A glutamate flanked by histidines sits on one helix of the target, a metallopeptidase family protein from Chloroflexota. Together with a neighbouring strand and the surrounding helices and loops, it forms the site that our nanobody is modelled to cover.

Target sequence: MISISREQFESLVREALSQLPNEVRNHLNNVDVVVDGSASTSQLVGTGIPNEMELLGLYEGIPLTERYGYDLVLPDKITLFQKPIETICETQEQITEEIKATIVHEIGHHFGIDDDRLHNLGL

Starting nanobody: QWQLVESGGGLVQAGGSLRLSCTASGFTVRGNLMGWYRQTAGNEREWVAFIFRSGSLNYADSVKGRFTISRDNAKNTVYLQMNSLKPEDTAVYYCATIEHGRDFYISWGQGTPVTVSS

Structure prediction before any mutation:
Amino acid sequence: MISISREQFESLVREALSQLPNEVRNHLNNVDVVVDGSASTSQLVGTGIPNEMELLGLYEGIPLTERYGYDLVLPDKITLFQKPIETICETQEQITEEIKATIVHEIGHHFGIDDDRLHNLGL
Amino acid sequence: QWQLVESGGGLVQAGGSLRLSCTASGFTVRGNLMGWYRQTAGNEREWVAFIFRSGSLNYADSVKGRFTISRDNAKNTVYLQMNSLKPEDTAVYYCATIEHGRDFYISWGQGTPVTVSS
Repeated sequence: MISISREQFESLVREALSQLPNEVRNHLNNVDVVVDGSASTSQLVGTGIPNEMELLGLYEGIPLTERYGYDLVLPDKITLFQKPIETICETQEQITEEIKATIVHEIGHHFGIDDDRLHNLGL
Repeated sequence: QWQLVESGGGLVQAGGSLRLSCTASGFTVRGNLMGWYRQTAGNEREWVAFIFRSGSLNYADSVKGRFTISRDNAKNTVYLQMNSLKPEDTAVYYCATIEHGRDFYISWGQGTPVTVSS
């Protein structure tokens, strides 16, 4: 388990994002990546995950079938939860590794990059 | 679909050893963070050990020096070697990974019980 400041954690997030392949990074223009300490009660209820220490991140967005024209330009959001991630990691490098894996998989699933393609990108 | 199947649990005397196995299907252990949790009666699950895709290893303080996590990528299997077992290690042990779907969260199998008698 490692404990670092929010600012230091956010710096590791930026480092992880800079290490992503261009194909994945290009999709981030449409997604905000933010950090929170842990999931709120409403986020846990919405996901069905019973324990905040088990939810490491959350993709929040409105599916295209539910969007109105005025909201089509709003970016989706990926929230990373600092406390659960720190609990399973002992080094800053492990934090960066997990954040990269998380972002790659969320972007891949959301923008249609299949698992074989992600694997070929080294991810 | 992702599946984790644990095996190797049982009854053992204090000071003894057990080796737990976890075979994954639907994904590769090489490509994912893998680990072990345990749950004692009346408590929440607690993490025990993790192995990262890079090969980095993490252990809970309560098991450092006694437990060793490893993986065999050819068998798509993760192991927990448990040595110098104590009665407080009595728990149901769960293999775990971080599952990535719409959300990303800790996911585990059905568990394998371990009882350490004094």

Every structure and outcome here is computed, and none is measured. Numbering runs sequentially along each chain and follows no antibody scheme.

At the start, the binder's CDR2 lies against target residues I88 to E97, while its CDR3 pairs backbone to backbone with target E54, L56 and G57 and reaches that glutamate, E106. This design is our current lead, and each mutant is made from whichever design leads at the time.

## Mutant 1: L33D and Y59Q

What do L33D and Y59Q together do to the binder's predicted affinity?

Prediction: They lower it, and the lead stays.

Binder L33 in CDR1 only grazes target I88 and E98, and Y59 in CDR2 grazes target E90. The mutant cannot be placed reliably on the target. An aspartate near E98 may be repelled, but we cannot separate the two changes.

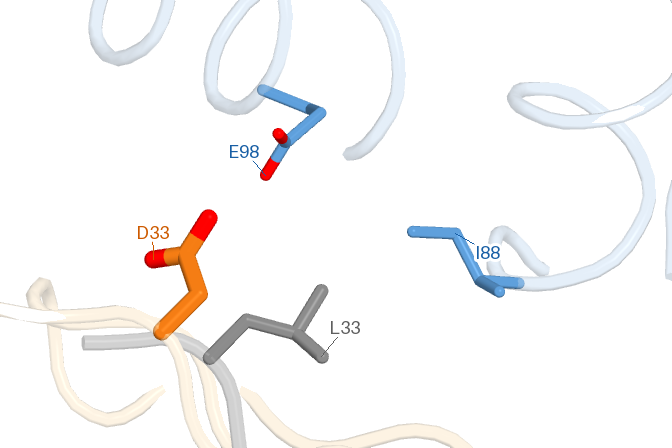
L33D beside target I88 and E98, with the old side chain in gray, the new one in orange and target residues in blue. Only one of the repeated predictions is pictured each time, with dashes for its possible hydrogen bonds; the text counts only contacts that most of the models share.

## Mutant 2: F104L

In what direction, if any, would F104L move computed binding?

Prediction: Downward, so we keep the lead.

Binder F104 in CDR3 makes backbone hydrogen bonds with target L56 and G57, and rests against them and against L80, T102 and E106. With leucine, no dependable complex emerges. Its branched shape may fit poorly, even though it is hydrophobic like the ring it replaces.

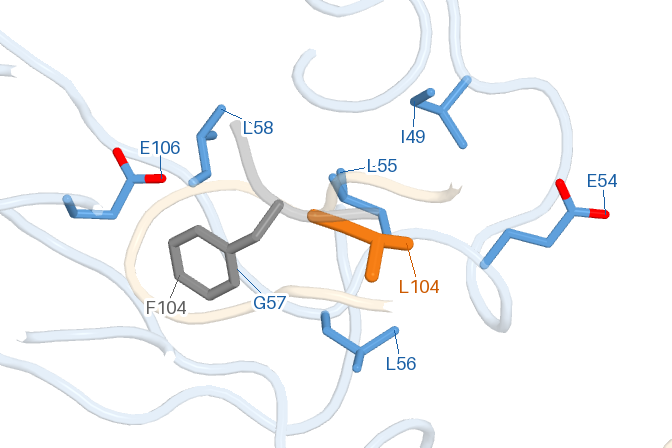
F104L overlaid on the earlier design's pose, near target L56, G57, L58 and E106.

## Mutant 3: Y59G

Is Y59G likely to strengthen binding?

Prediction: No, it probably weakens it, and we leave it behind.

Binder Y59 only brushes target E90, yet without it the docking becomes uncertain. That contact does not explain the loss. Perhaps glycine loosens the strand that carries the binder's neighbouring N58.

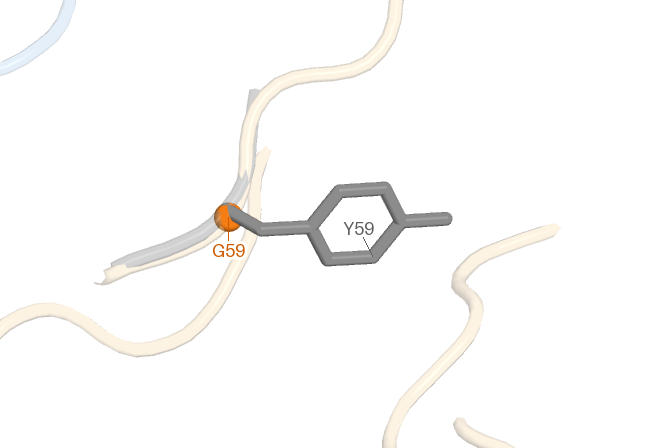
Y59G overlaid on the earlier design's pose, with no target residue near enough to draw.

## Mutant 4: I98S

Is the I98S mutant expected to bind more tightly than the current lead?

Prediction: No, less tightly, so isoleucine stays.

Binder I98 in CDR3 leans on target L56 and E98. Serine is shorter and polar, and probably cannot cover the leucine as well, though the mutant's placement is too doubtful to show this.

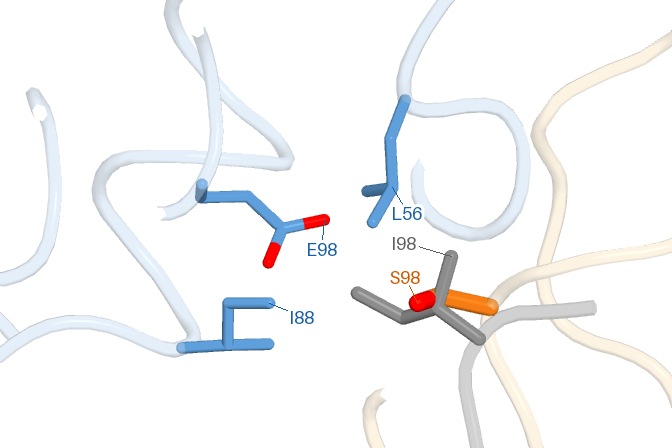
I98S with target L56, I88 and E98.

## Mutant 5: F104Y

For modelled binding, is F104Y an upgrade or a downgrade?

Prediction: A downgrade, and the lead is unchanged.

Tyrosine adds a hydroxyl to the binder ring lodged between the target's strand and its T102 and E106. There may be no room or suitable partner for that polar group. The mutant has no trustworthy arrangement from which to read new contacts.

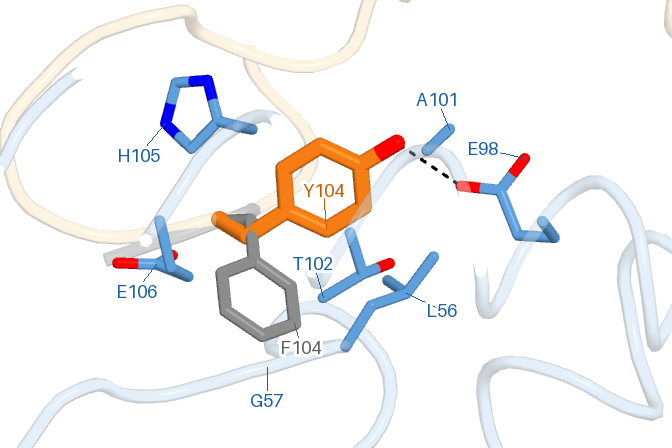
F104Y among target L56, G57, T102, H105 and E106.

## Mutant 6: Y105K

How would you characterise the predicted effect of Y105K on binding?

Prediction: Neutral, with binding about the same, so we do not adopt it.

Binder Y105 in CDR3 lies across target I49 and L55. Lysine keeps the I49 contact and loses L55. Its long hydrocarbon stem may stand in adequately for the ring.

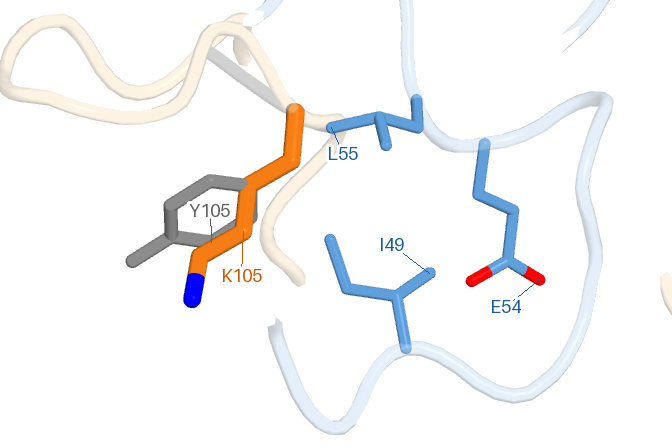
Y105K beside target I49, E54 and L55.

## Mutant 7: F52W

What does F52W do to the computed affinity?

Prediction: It lowers it, and phenylalanine stays.

Binder F52 in CDR2 nestles against target C89, Q94 and E97. With tryptophan, the binder finds no convincing position. The larger ring system may crowd this patch and disturb the CDR2 hydrogen bonds around it.

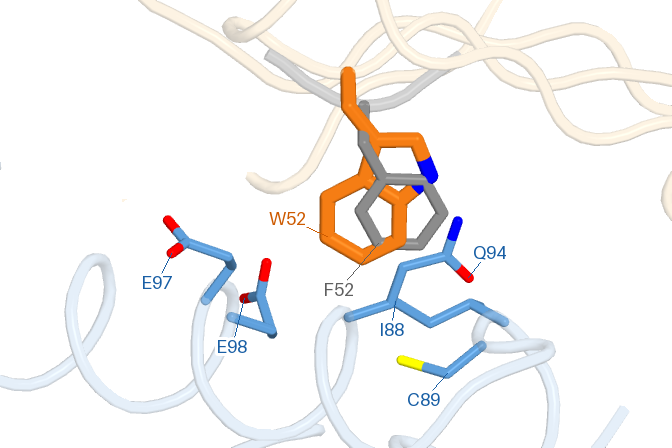
F52W with target I88, C89, Q94, E97 and E98.

## Mutant 8: H100P

Which way, if at all, would H100P move predicted binding?

Prediction: Downward, so the lead holds.

Binder H100 in CDR3 rests against target H105, while the mutant's contacts remain unresolved. Proline removes the aromatic ring and restricts the backbone, and either could unseat the loop.

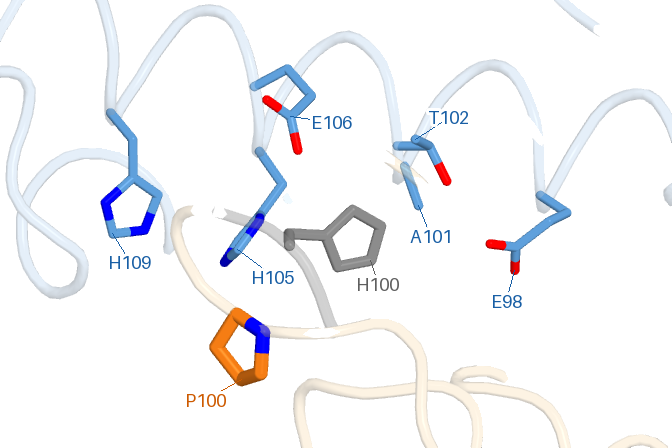
H100P near target A101, H105, E106 and H109.

## Mutant 9: N58E

Is N58E likely to strengthen binding?

Prediction: No, it probably weakens it, and asparagine stays.

Binder N58 in CDR2 hydrogen-bonds to the backbone of target I88 and to Q94, and touches E90. Glutamate cannot donate hydrogen bonds as the amide can, and would bring negative charge near E90. Both explanations are inferences, since the mutant complex is poorly defined.

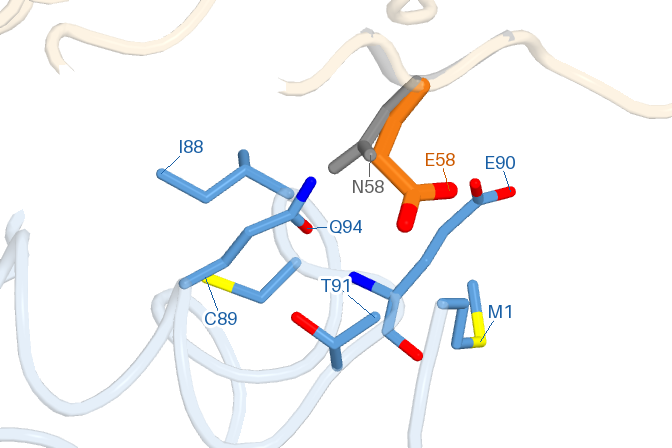
N58E overlaid on the earlier design's pose, near target I88, E90 and Q94.

## Mutant 10: F104A

Is the F104A mutant modelled to bind more tightly than the current lead?

Prediction: Yes, more tightly, and it becomes the current lead.

Binder A104 keeps the backbone hydrogen bonds with target L56 and G57 and still touches T102. It gives up L80, but its backbone now hydrogen-bonds to target E106, and binder H100 gains contact with target A101. Since leucine and tyrosine both fare worse than phenylalanine, there is no simple size trend. A very small side chain may let the backbone settle in a way that leucine does not.

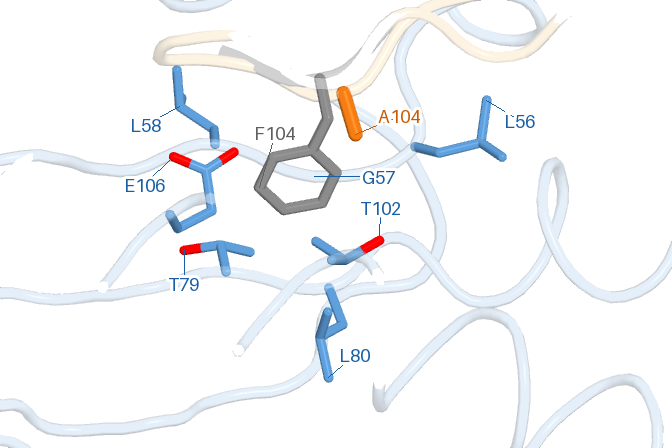
F104A among target L56, G57, L80, T102 and E106.

## Mutant 11: D103G

For predicted binding, is D103G an upgrade or a downgrade?

Prediction: A large upgrade, and we carry it forward with F104A.

In the lead, binder D103 in CDR3 presses against target L58. Glycine only skims target L55, G57, L58 and E106. Nearby, binder H100 gains a hydrogen bond to E106, and binder R102 meets target T47 and hydrogen-bonds to its backbone. Binder I98 and H100 lose their respective contacts with target E98 and A101. Removing a negative charge near E106 plausibly helps, as may glycine's flexibility.

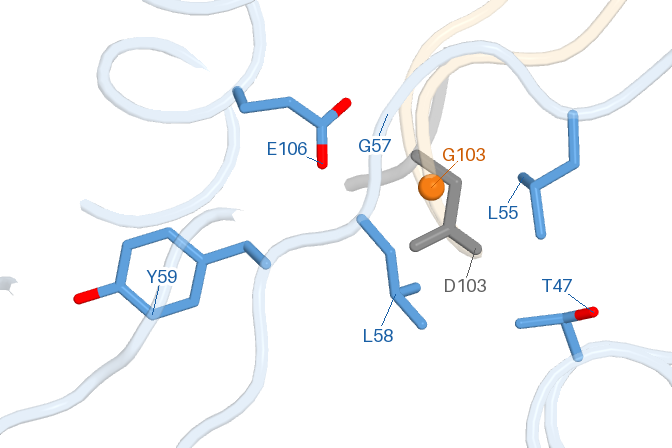
D103G with target T47, L55, G57, L58 and E106.

## Mutant 12: G101V and G103D

How would you characterise the computed effect of G101V with G103D?

Prediction: Strongly unfavourable, so both glycines stay.

Binder G101 scarcely reaches target E106 and H109, whereas V101 makes a backbone hydrogen bond to H109. The restored D103 touches target L58 and bonds to the backbone of target Y59, but puts its charge close to E106. The hydrogen bonds just gained by binder H100 and R102 disappear. Mutant 11 makes aspartate the likely culprit, while valine's share is unknown.

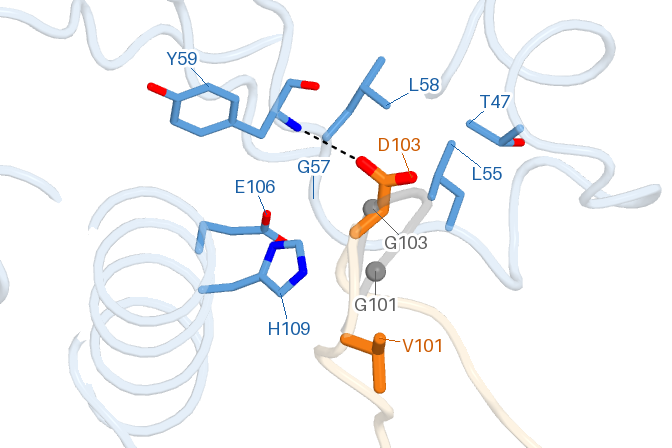
G101V and G103D near target L58, Y59, E106 and H109.

## Mutant 13: F27V

What does F27V do to the modelled affinity?

Prediction: Nothing meaningful, and the lead stays.

Binder F27 in CDR1 just brushes target D115, and valine makes no lasting contact. Elsewhere, binder R53 gains contact with target E97. Position 27 seems too peripheral for this change to matter.

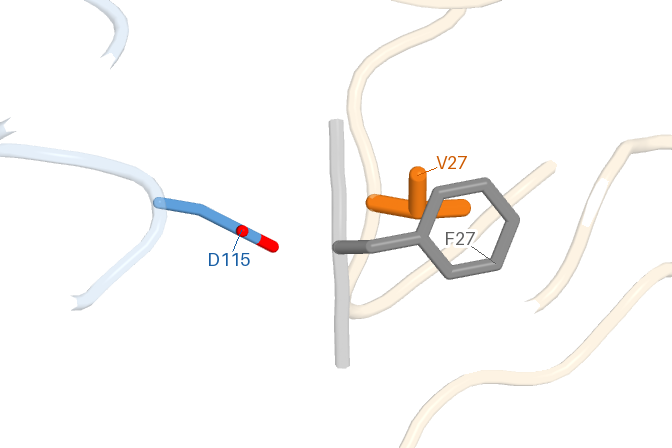
F27V with target D115.

## Mutant 14: F52L and G103Q

In what direction, if any, would F52L with G103Q move predicted binding?

Prediction: Sharply downward, and we keep neither.

In the lead, binder F52 sits against target C89, Q94 and E97, and G103 lies lightly between the target's strand and E106. The mutant cannot be docked with any certainty. Leucine may underfill the first patch, or glutamine may crowd the second, but neither is tested alone.

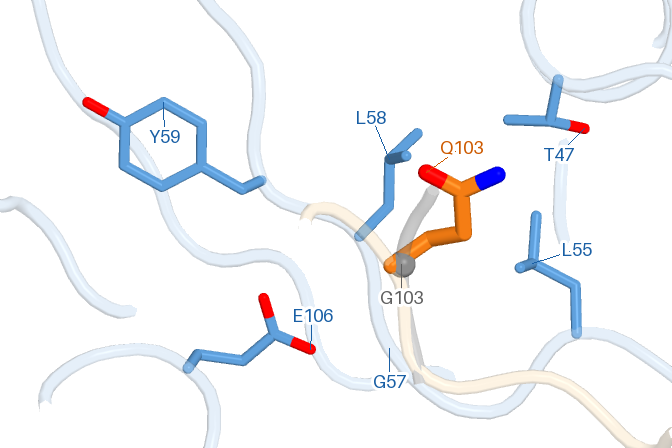
G103Q near target L55, G57, L58 and E106.

## Mutant 15: F50L and H100F

Are F50L and H100F together likely to strengthen binding?

Prediction: Yes, likely, and both join the current lead.

Binder L50 in CDR2 touches target I88, as phenylalanine does. Binder F100 keeps contact with target H105 and adds A101, giving up histidine's hydrogen bond to E106. Framework W47 gains contact with target I88 and a hydrogen bond to the T87 backbone, while binder R102 and A104 lose packing against target T47 and E106, respectively. A nonpolar ring may suit this helix face, and leucine may make room for W47, but the credit belongs to the pair.

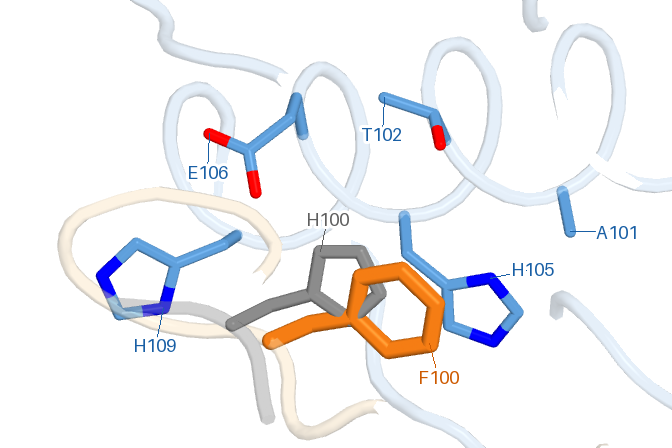
H100F beside target A101, T102, H105, E106 and H109.

## Mutant 16: L33S and G101N

Is the mutant with L33S and G101N expected to bind more tightly than the current lead?

Prediction: No, far less tightly, so we set it aside.

Binder S33 replaces leucine's faint contacts with a hydrogen bond to target E98. Binder N101, like glycine, only grazes target E106 and H109. Binder R30 gains a hydrogen bond to target H119 and F100 reaches target T102, while A104 loses packing against target G57. These contacts do not explain so large a drop, and we cannot assign it to either change.

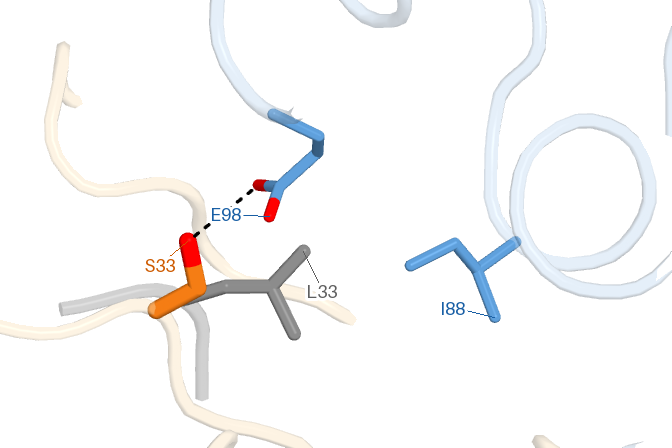
L33S with target I88 and E98.

## Mutant 17: I106R

For computed binding, is I106R an upgrade or a downgrade?

Prediction: A large downgrade, and isoleucine stays.

Binder I106 in CDR3 pairs its backbone with target E54 and lies against E54 and L56. Arginine keeps the pairing and adds a salt bridge to E54 and a hydrogen bond to the backbone of target M53. Binder W108 also gains a hydrogen bond to E54. The L56 contact is lost, however, which suggests that nonpolar cover is worth more here than the added polar bonds.

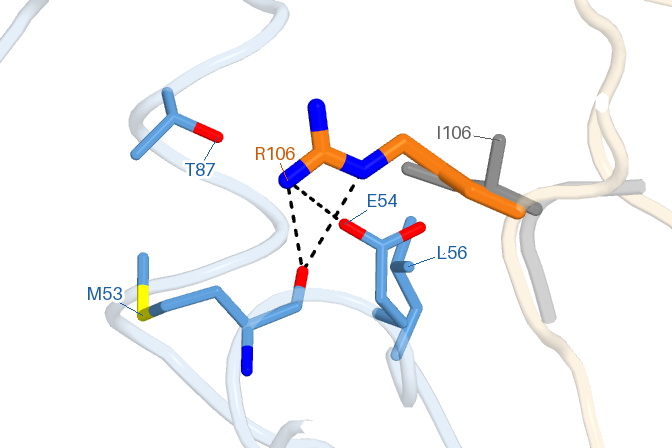
I106R with target M53, E54, L56 and T87.

## What the target wants

The best design overall is mutant 15, which carries F50L, H100F, D103G and F104A. It is predicted to bind far better than the start, and its interface is modelled with confidence.

Final nanobody: QWQLVESGGGLVQAGGSLRLSCTASGFTVRGNLMGWYRQTAGNEREWVALIFRSGSLNYADSVKGRFTISRDNAKNTVYLQMNSLKPEDTAVYYCATIEFGRGAYISWGQGTPVTVSS

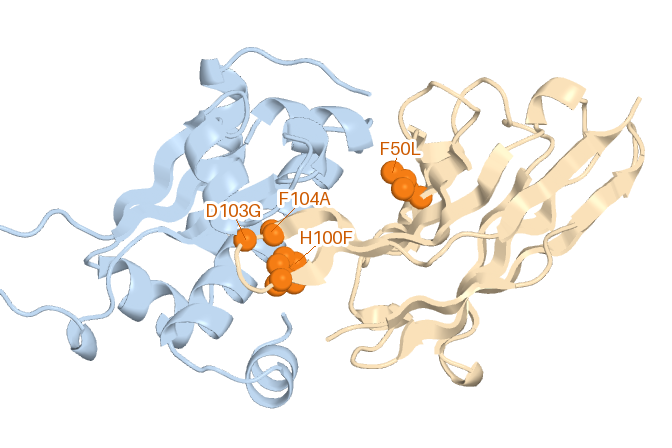
The whole final complex, with the target in pale blue, the binder in pale orange and side chains that differ from the start as orange spheres.

The predictions favour a CDR3 that holds the target through its backbone, with binder A104 paired to target L56 and G57 and binder I106 to target E54. They prefer small residues near target E106, namely glycine at binder position 103 and alanine at 104. Around these they favour nonpolar side chains, with I98 and I106 covering target L56, and F100, tested only alongside L50, against target A101 and H105. Position 105 accepts tyrosine or lysine.

On the other side of the interface, binder W47 and L50 cover target I88, and F52 fits against target C89, Q94 and E97. The small polar binder residues S54, S56 and N58 supply hydrogen bonds to that same region, and R53 reaches target L123.

The predictions argue against acidic residues at binder positions 58 and 103, both near target glutamates, and against tryptophan at 52, glycine at 59, proline at 100, and leucine or tyrosine at 104. They tentatively favour keeping L33 and G101, which are changed only in paired mutants. They also disfavour trading the nonpolar cover of target L56 for polar side chains, even when that adds a salt bridge.